The surface this nanobody covers is mostly helical, a patch of charged side chains mixed with nonpolar and aromatic ones and interrupted by a short loop. It belongs to a helix-turn-helix domain-containing protein from Actinomycetes, and the sequence may be just one domain of that protein. All structures and effects described here come from computation, not from experiment.

Target: MSPRELERRAKHKLAVLRHVEEVSGNVSATCRYYSISRQCYYTWRRRFDEEGLDGLKDRSSVPHISQRRPIRRSSRTSCG

Starting nanobody: QVQLVESGGGLVQAGGSLRLSCAVSGRRLSRLLFGWFRQAPGKEREFVAGIKWSDGSTYVADSAKGRFTISRDNAKNSVYLQMDSLKPEDTALYYCAAGRTLFGRIQTGDDYFEYWGQGTQVTVSS

Computed backbone of the complex, before any changes:
Amino acid sequence: MSPRELERRAKHKLAVLRHVEEVSGNVSATCRYYSISRQCYYTWRRRFDEEGLDGLKDRSSVPHISQRRPIRRSSRTSCG
Amino acid sequence: QVQLVESGGGLVQAGGSLRLSCAVSGRRLSRLLFGWFRQAPGKEREFVAGIKWSDGSTYVADSAKGRFTISRDNAKNSVYLQMDSLKPEDTALYYCAAGRTLFGRIQTGDDYFEYWGQGTQVTVSS
């Protein structure tokens, strides 16, 4: 994924955070409007608090694979 | 990780006063917004007052304006709610809550707050 695309996606997440802070004051309503889980919202909020915009850039979701486990689908959905 | 423990609740006569305390443990308190919420039986939990740890700025709900004061003590890592001129309608379970502040506004929605205490009961008799 290009650096520009990573930043664009991160700015979208920031817009969701700003919507709560500046517009709705309501996490649940904002999450419904943007079709995200509340868990994702809180994850994004924590990451932004800790790392700023860089914390909102999509992260690798490479599955943890042990030697004796079958390969699992990696899409236990992360929040990006 | 933030842990919050309320104390100071009890039974008080109408017109009386109570001071609630919220002992705070955890790191990066300067990044936190603290709030007091209350919930009476059969009612939704409602915001009472909030304070930003970093600069001490506050916001008090209209139902509590002029009667309740929120404050903090950096040395004791505590948040306080001074409640004066208490009324029977102030009877509720009072909760201390905390959440990250991102952009400096004091938020009043209970779903904004990430960490919650167990609550302390305030009962105001007529």

Residues are numbered sequentially along each chain, without an antibody numbering scheme. The starting nanobody binds mainly through CDR3 in the model. Its L102 and F103 lie around target F48, Y112 and Q107 meet target E21, and D111 sits against target V27 and S28. Binder R100, along with R31 of CDR1, pairs with target D49. Each variant is made from the working design, the best one so far, and compared with it.

With F103Q/Y112E, the binder is predicted to grip the target worse. Binder F103 rests against target R18, E21 and F48, while Y112 lies on V20, E21 and R45 and hydrogen-bonds to E21. The variant cannot be placed reliably. Losing both rings and bringing an acid near target E21 are plausible causes, but the two mutations cannot be separated.

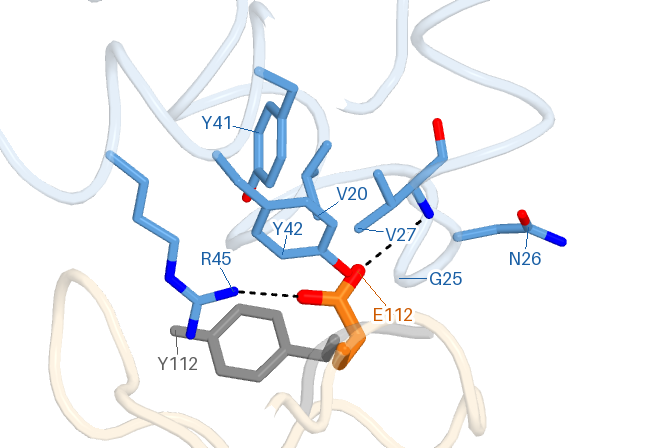
Y112E near target V20, V27, Y41 and R45, with the old side chain gray, the new one orange and target residues blue, as in all close-ups. The close-ups each come from a single predicted structure, whose polar contacts are dashed; the discussion ignores those that don't recur across predictions.

Bottom line on R100I: greatly improved predicted binding. In CDR3, R100 forms a salt bridge with target D49 but also sits close to the like charge of R46. Isoleucine keeps contact with both and adds R45, probably relieving repulsion while fitting against the nonpolar stems of the arginines. Binder E114 also gains contact with target Y42. The improvement comes despite lost polar contacts, including the salt bridge from binder D111 to target R38. R100I enters the working design.

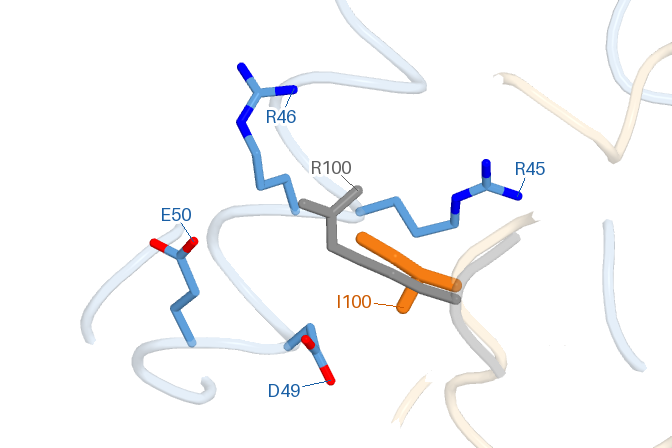
R100I beside target R45, R46, D49 and E50.

Swapping in R28Y/G99A/I100Y is expected to leave a much weaker binder. The mutations remove the salt bridge from R28 in CDR1 to target D49, add a methyl where G99 grazes R45, and replace the isoleucine lying on R45, R46 and D49. No dependable model of the complex emerges, and the blame cannot be assigned to one mutation.

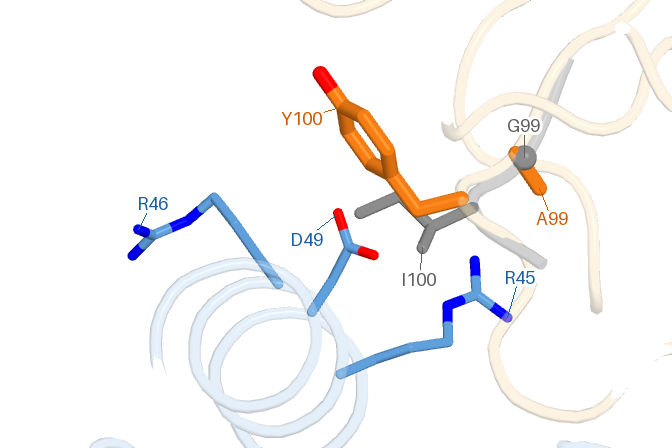
I100Y and G99A near target R45, R46 and D49.

The modelled interaction of the I100F variant loses a great deal of strength against the working design. The isoleucine's fit on target R45, R46 and D49 gives way to an uncertain binding mode. Since phenylalanine is also nonpolar, size or shape seems to matter here.

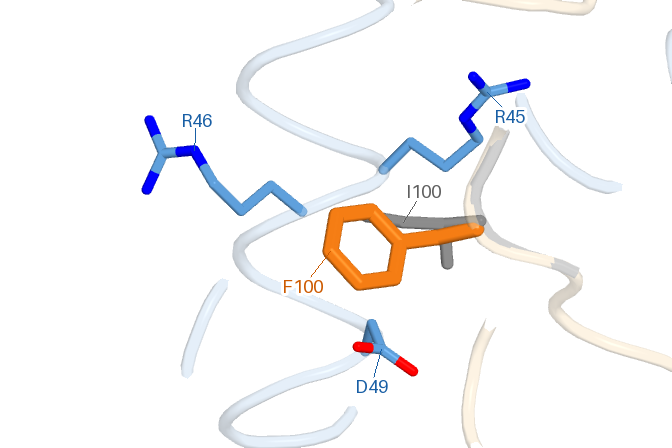
I100F with target R45, R46 and D49.

With I100Y alone, the predicted grip on the target is far worse. Tyrosine still reaches target R46 and D49 but loses R45, and binder E114 loses its salt bridge to that same arginine. New contacts, from binder R28 to target E50, L102 to E21 and Y112 to R45, do not compensate. The ring may disturb the arrangement around R45.

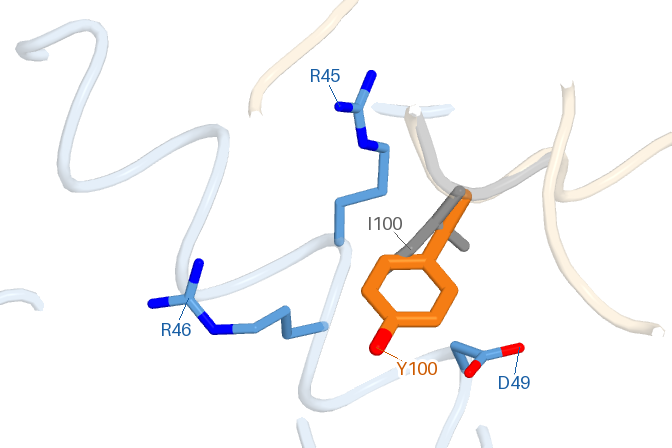
I100Y next to target R45, R46 and D49.

Bottom line on I100D: much poorer computed binding, with no trustworthy placement on the target. An acid might seem suited to target R45 and R46, but D49 is a neighbor too. Aspartate probably meets repulsion there and gives up the nonpolar contact that isoleucine supplies.

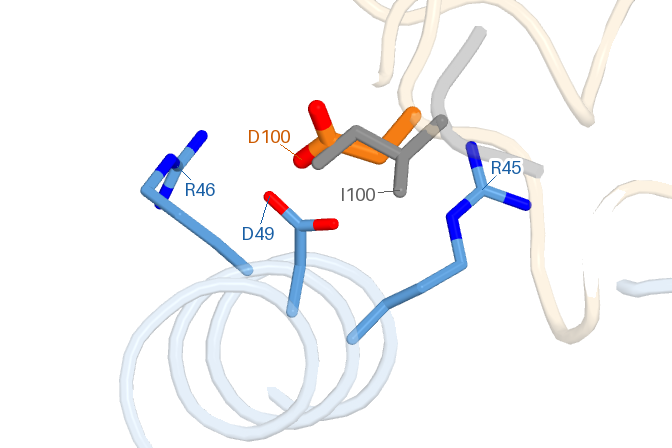
I100D among target R45, R46 and D49.

Swapping in R31N/F103D/R105M leaves a far weaker binder in the prediction. Binder R31 gives up its charge pairing with target D49, the F103 ring on R18, E21 and F48 becomes an acid, and R105, which only brushes E21 and E22, turns neutral. The complex cannot be modelled reliably. Each mutation makes the binder more negative near target acids, which may contribute.

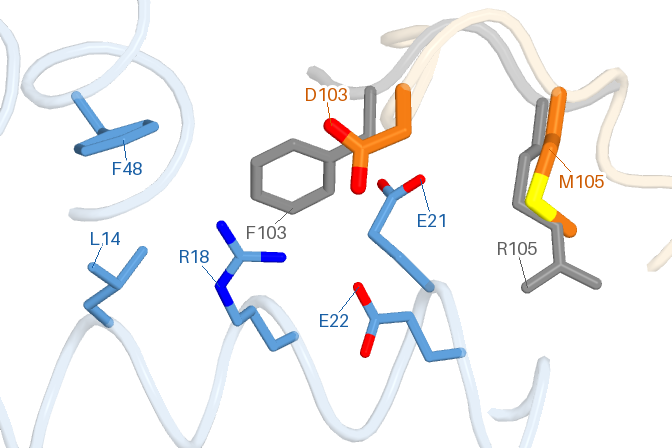
F103D and R105M, laid onto the earlier design's pose, with target L14, R18, E21, E22 and F48.

The interaction made by the K52R variant gains predicted strength over the working design. Neither lysine nor arginine at this CDR2 position touches the target consistently, so the contacts do not explain the gain. K52R is carried forward.

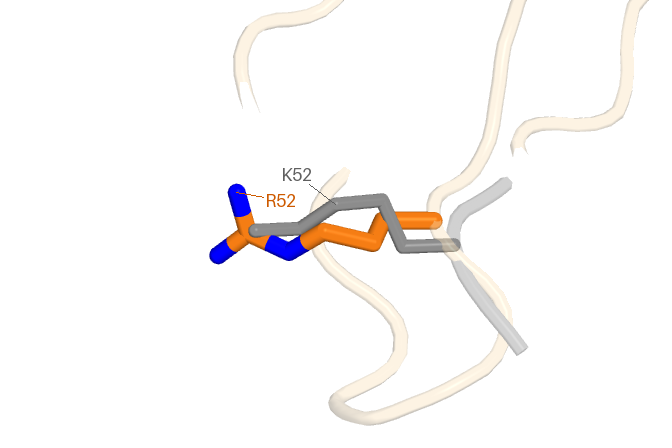
K52R, with no target residue close enough to be drawn.

With I100F on the K52R background, the binder is modelled as gripping far worse. Residue 100 now makes a backbone hydrogen bond to target R45, but it lies against only R46, where isoleucine also covers R45 and D49. Binder L102 loses D49 as well, though Y112 gains contact with R45. The ring appears to fit this spot poorly.

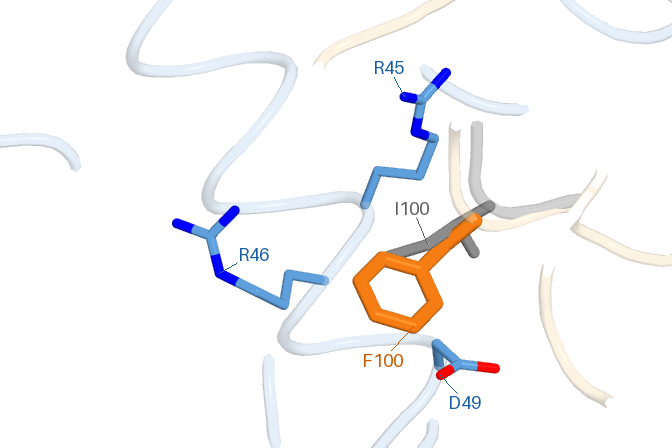
I100F alongside target R45, R46 and D49.

Bottom line on Q107P: poorer predicted binding. In the working design, Q107 of CDR3 hydrogen-bonds to both the side chain and backbone of target E21. Proline has no donor and merely leans on it. Binder T101 and L102 pick up hydrogen bonds to E21 and F103 reaches L14, but I100 loses R46, Y112 loses close contact with E21, and E114 loses Y42. The missing donor and a stiffer loop could both matter.

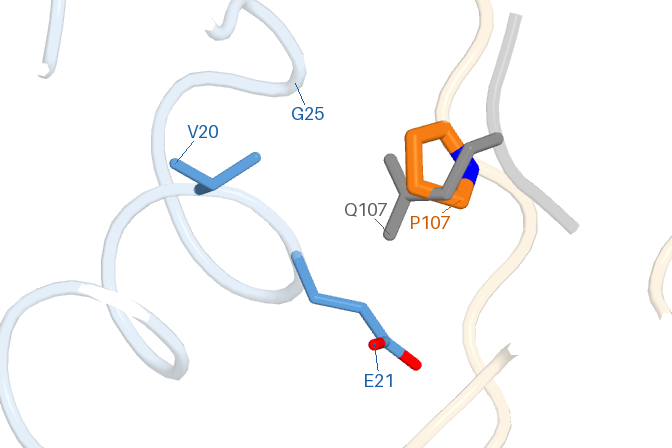
Q107P near target V20, E21 and G25.

Swapping in I100V/Y112M/E114R should, by the model, leave a much weaker binder. Valine shortens the side chain on target R45, R46 and D49, and methionine removes the ring on V20, E21 and V27. E114R turns a salt bridge with target R45 into a likely repulsion. With no credible bound structure, their shares remain unknown.

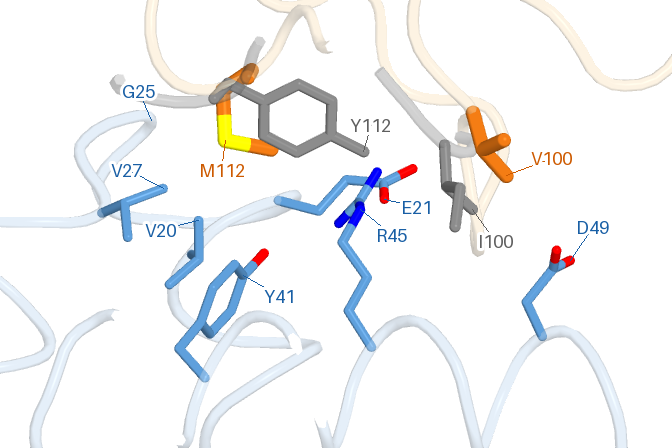
Y112M and I100V with target V20, E21, V27, Y41, R45 and D49.

The computed interaction of the R31K variant is far weaker than that of the working design. Lysine preserves the salt bridge from CDR1 to target D49 but no longer nestles against that residue, and binder I100 loses contact with R45. Charge alone seems insufficient, and arginine's broad, flat end may help seat this side of the interface.

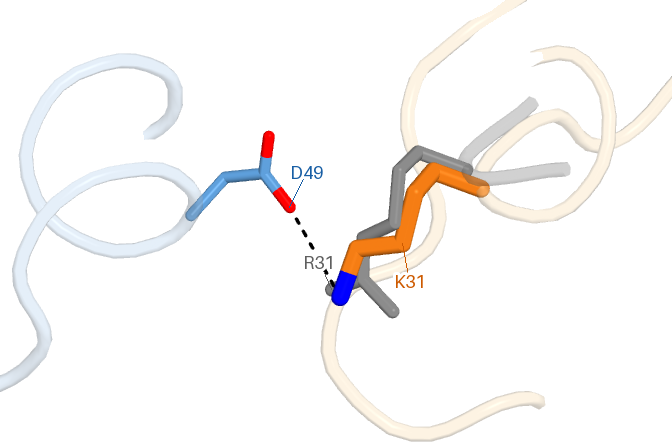
R31K beside target D49.

With D111N, the binder is expected to grip the target far worse. D111 in CDR3 hydrogen-bonds to the backbone of target V27 and S28 and to the S28 side chain, while its own backbone bonds to Y42. The asparagine variant finds no convincing position. Backbone NH groups at the start of a helix favor a carboxylate, so trading one oxygen for a donor and losing the charge probably breaks this anchor.

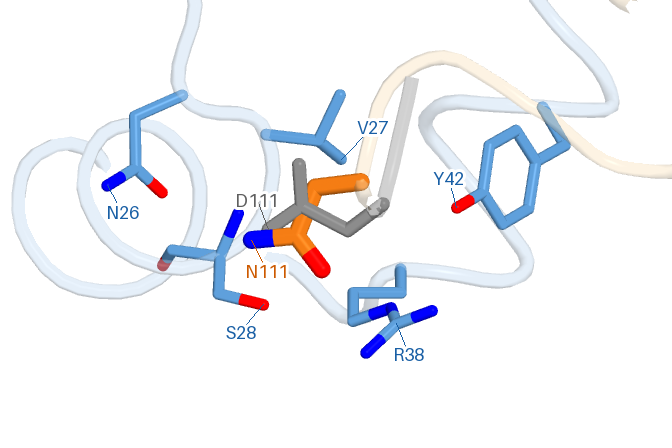
D111N, laid onto the earlier design's pose, with target N26, V27, S28, R38 and Y42.

Bottom line on I100Y in the presence of K52R: much poorer predicted binding. The isoleucine's contacts with target R45, R46 and D49 are replaced by no well-defined arrangement, consistent with the other aromatic substitutions here.

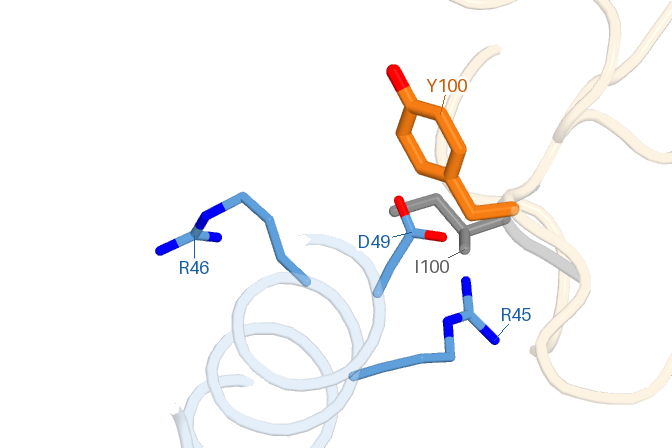
I100Y shown with target R45, R46 and D49.

Swapping in I100Q/F103L/G109S is predicted to leave a far weaker binder. Q100 hydrogen-bonds to the backbone of target R46 and still touches D49, but loses R45. L103 lies on E21 and E22, having left the R18 and F48 that phenylalanine covers. Position 109 only skims target G25 either way. Binder L102 also loses D49, and Q107 its bond to the E21 backbone. Reduced nonpolar contact is a likely cause, though no mutation is isolated.

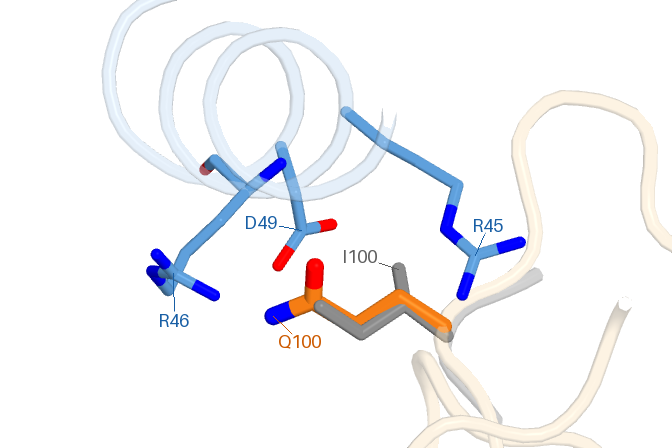
I100Q near target R45, R46 and D49.

The interaction made by the R105Y/Q107R/Y112F variant gains strength in the prediction. Where binder R105 hardly meets target E21 and E22, tyrosine lies against both, and its backbone bonds to E21. R107 gives up glutamine's bond to the E21 side chain but bonds to the backbone of E21 and E22 and touches G25. F112 loses the hydroxyl bond to E21 and the contact with V27, yet stays on V20 and E21. Binder T101 and the L102 backbone now bond to E21, and the I100 backbone to R45. The loop seems to close more fully around E21, and all three mutations are kept, with the credit shared.

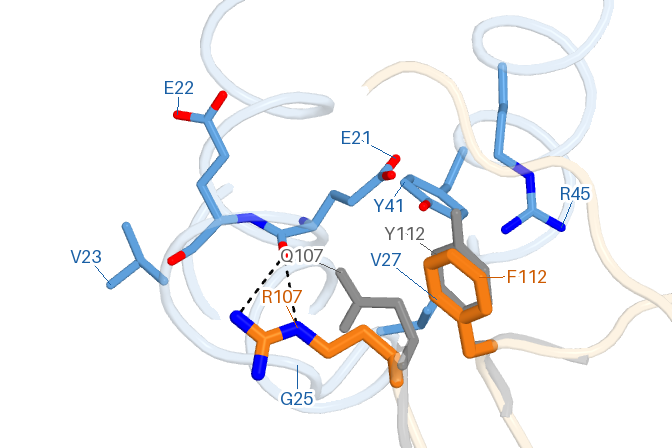
Y112F and Q107R with target E21, E22, V23, G25, V27, Y41 and R45.

With L29I, the modelled grip is far worse. This CDR1 position makes no lasting target contact as either residue. However, the backbones of binder G104 and Y105 lose their bonds to target E21, and R107 its bond to E22, despite new contacts from R28 to E50 and R107 to E21. The altered branching may shift the binder's internal packing and, through it, CDR3.

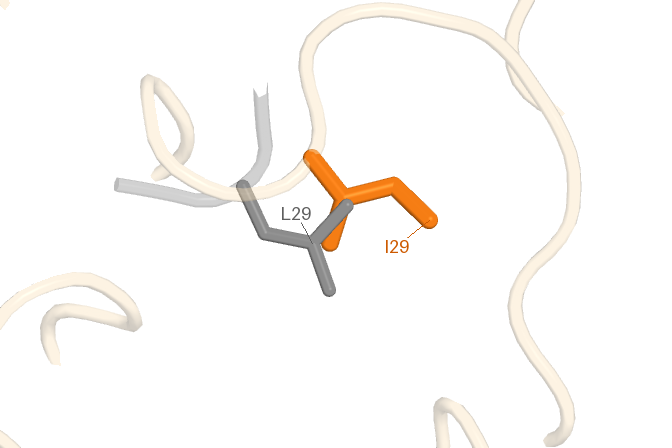
L29I, with no target residue near enough to be drawn.

Bottom line on G99A/T101V: improved predicted binding. Position 99 remains at the fringe of target R45, and valine gives up threonine's hydrogen bond to E21, keeping only a glancing contact. Binder F103 gains contact with target L17, while the I100 backbone and E114 lose their polar links to R45. The contacts do not clearly explain the gain, although a firmer CDR3 is one possibility. Both mutations join the working design.

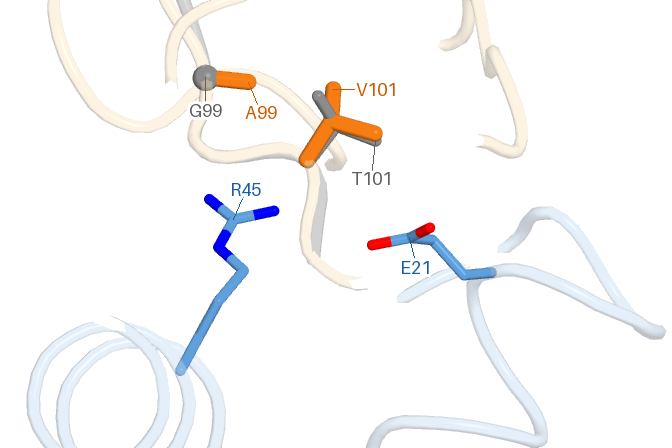
T101V and G99A near target E21 and R45.

Swapping in I100Y/R107G/F112Y is expected to leave a much weaker binder. Y100 keeps only target D49, and glycine abandons the R107 contacts with E21, E22 and G25. Binder G104 also loses its bond to E21, and Y105 its contact with E22. Y112 recovers the hydrogen bond to E21 and touches V27 and R45, without rescuing the variant. I100Y is harmful alone on earlier backgrounds, so it probably accounts for part of the loss.

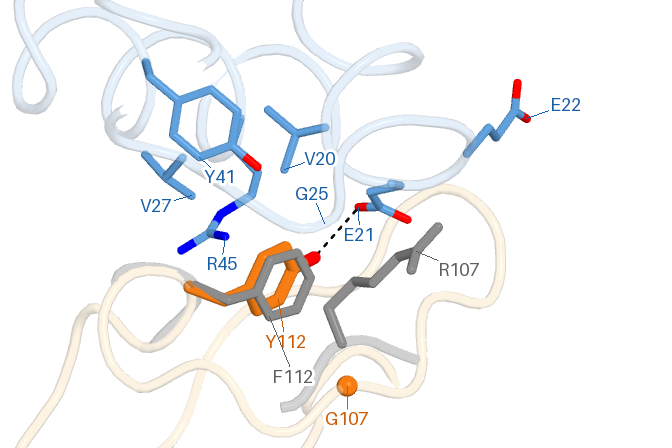
F112Y and R107G with target V20, E21, E22, G25, V27, Y41 and R45.

The best design overall carries K52R/G99A/R100I/T101V/R105Y/Q107R/Y112F. It is predicted to bind far better than the starting nanobody, and its interface is modelled with confidence.

Final nanobody: QVQLVESGGGLVQAGGSLRLSCAVSGRRLSRLLFGWFRQAPGKEREFVAGIRWSDGSTYVADSAKGRFTISRDNAKNSVYLQMDSLKPEDTALYYCAAAIVLFGYIRTGDDFFEYWGQGTQVTVSS

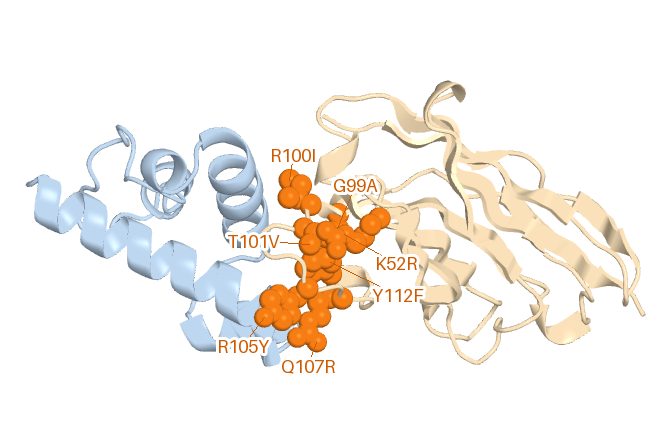
The whole final complex, with the target pale blue, the binder pale orange and side chains that differ from the start as orange spheres.

Against target R45, R46 and D49, the predictions favor a compact, branched, nonpolar side chain, isoleucine, at binder position 100. Arginine, aspartate and aromatic rings all do much worse there. They also favor arginine over lysine at position 31 facing target D49, and aspartate over asparagine at 111 for the backbone of target V27 and S28. These preferences rest on single mutations.

The remaining interface has less direct support. The best model covers the patch around target L14, L17 and F48 with L102 and F103, sets an aromatic ring at 112 on target V20, and pairs R28 with target D49 and E114 with target R46. Target E21 is a hub, receiving backbone hydrogen bonds from binder residues 102 to 105, while Y105 lies over E21 and E22 and R107 donates to their backbone. The predictions argue against proline at 107 and, from combined mutations only, against removing the rings at 103 and 112. Away from the interface they favor arginine at 52 and leucine at 29, so even conservative changes there need checking.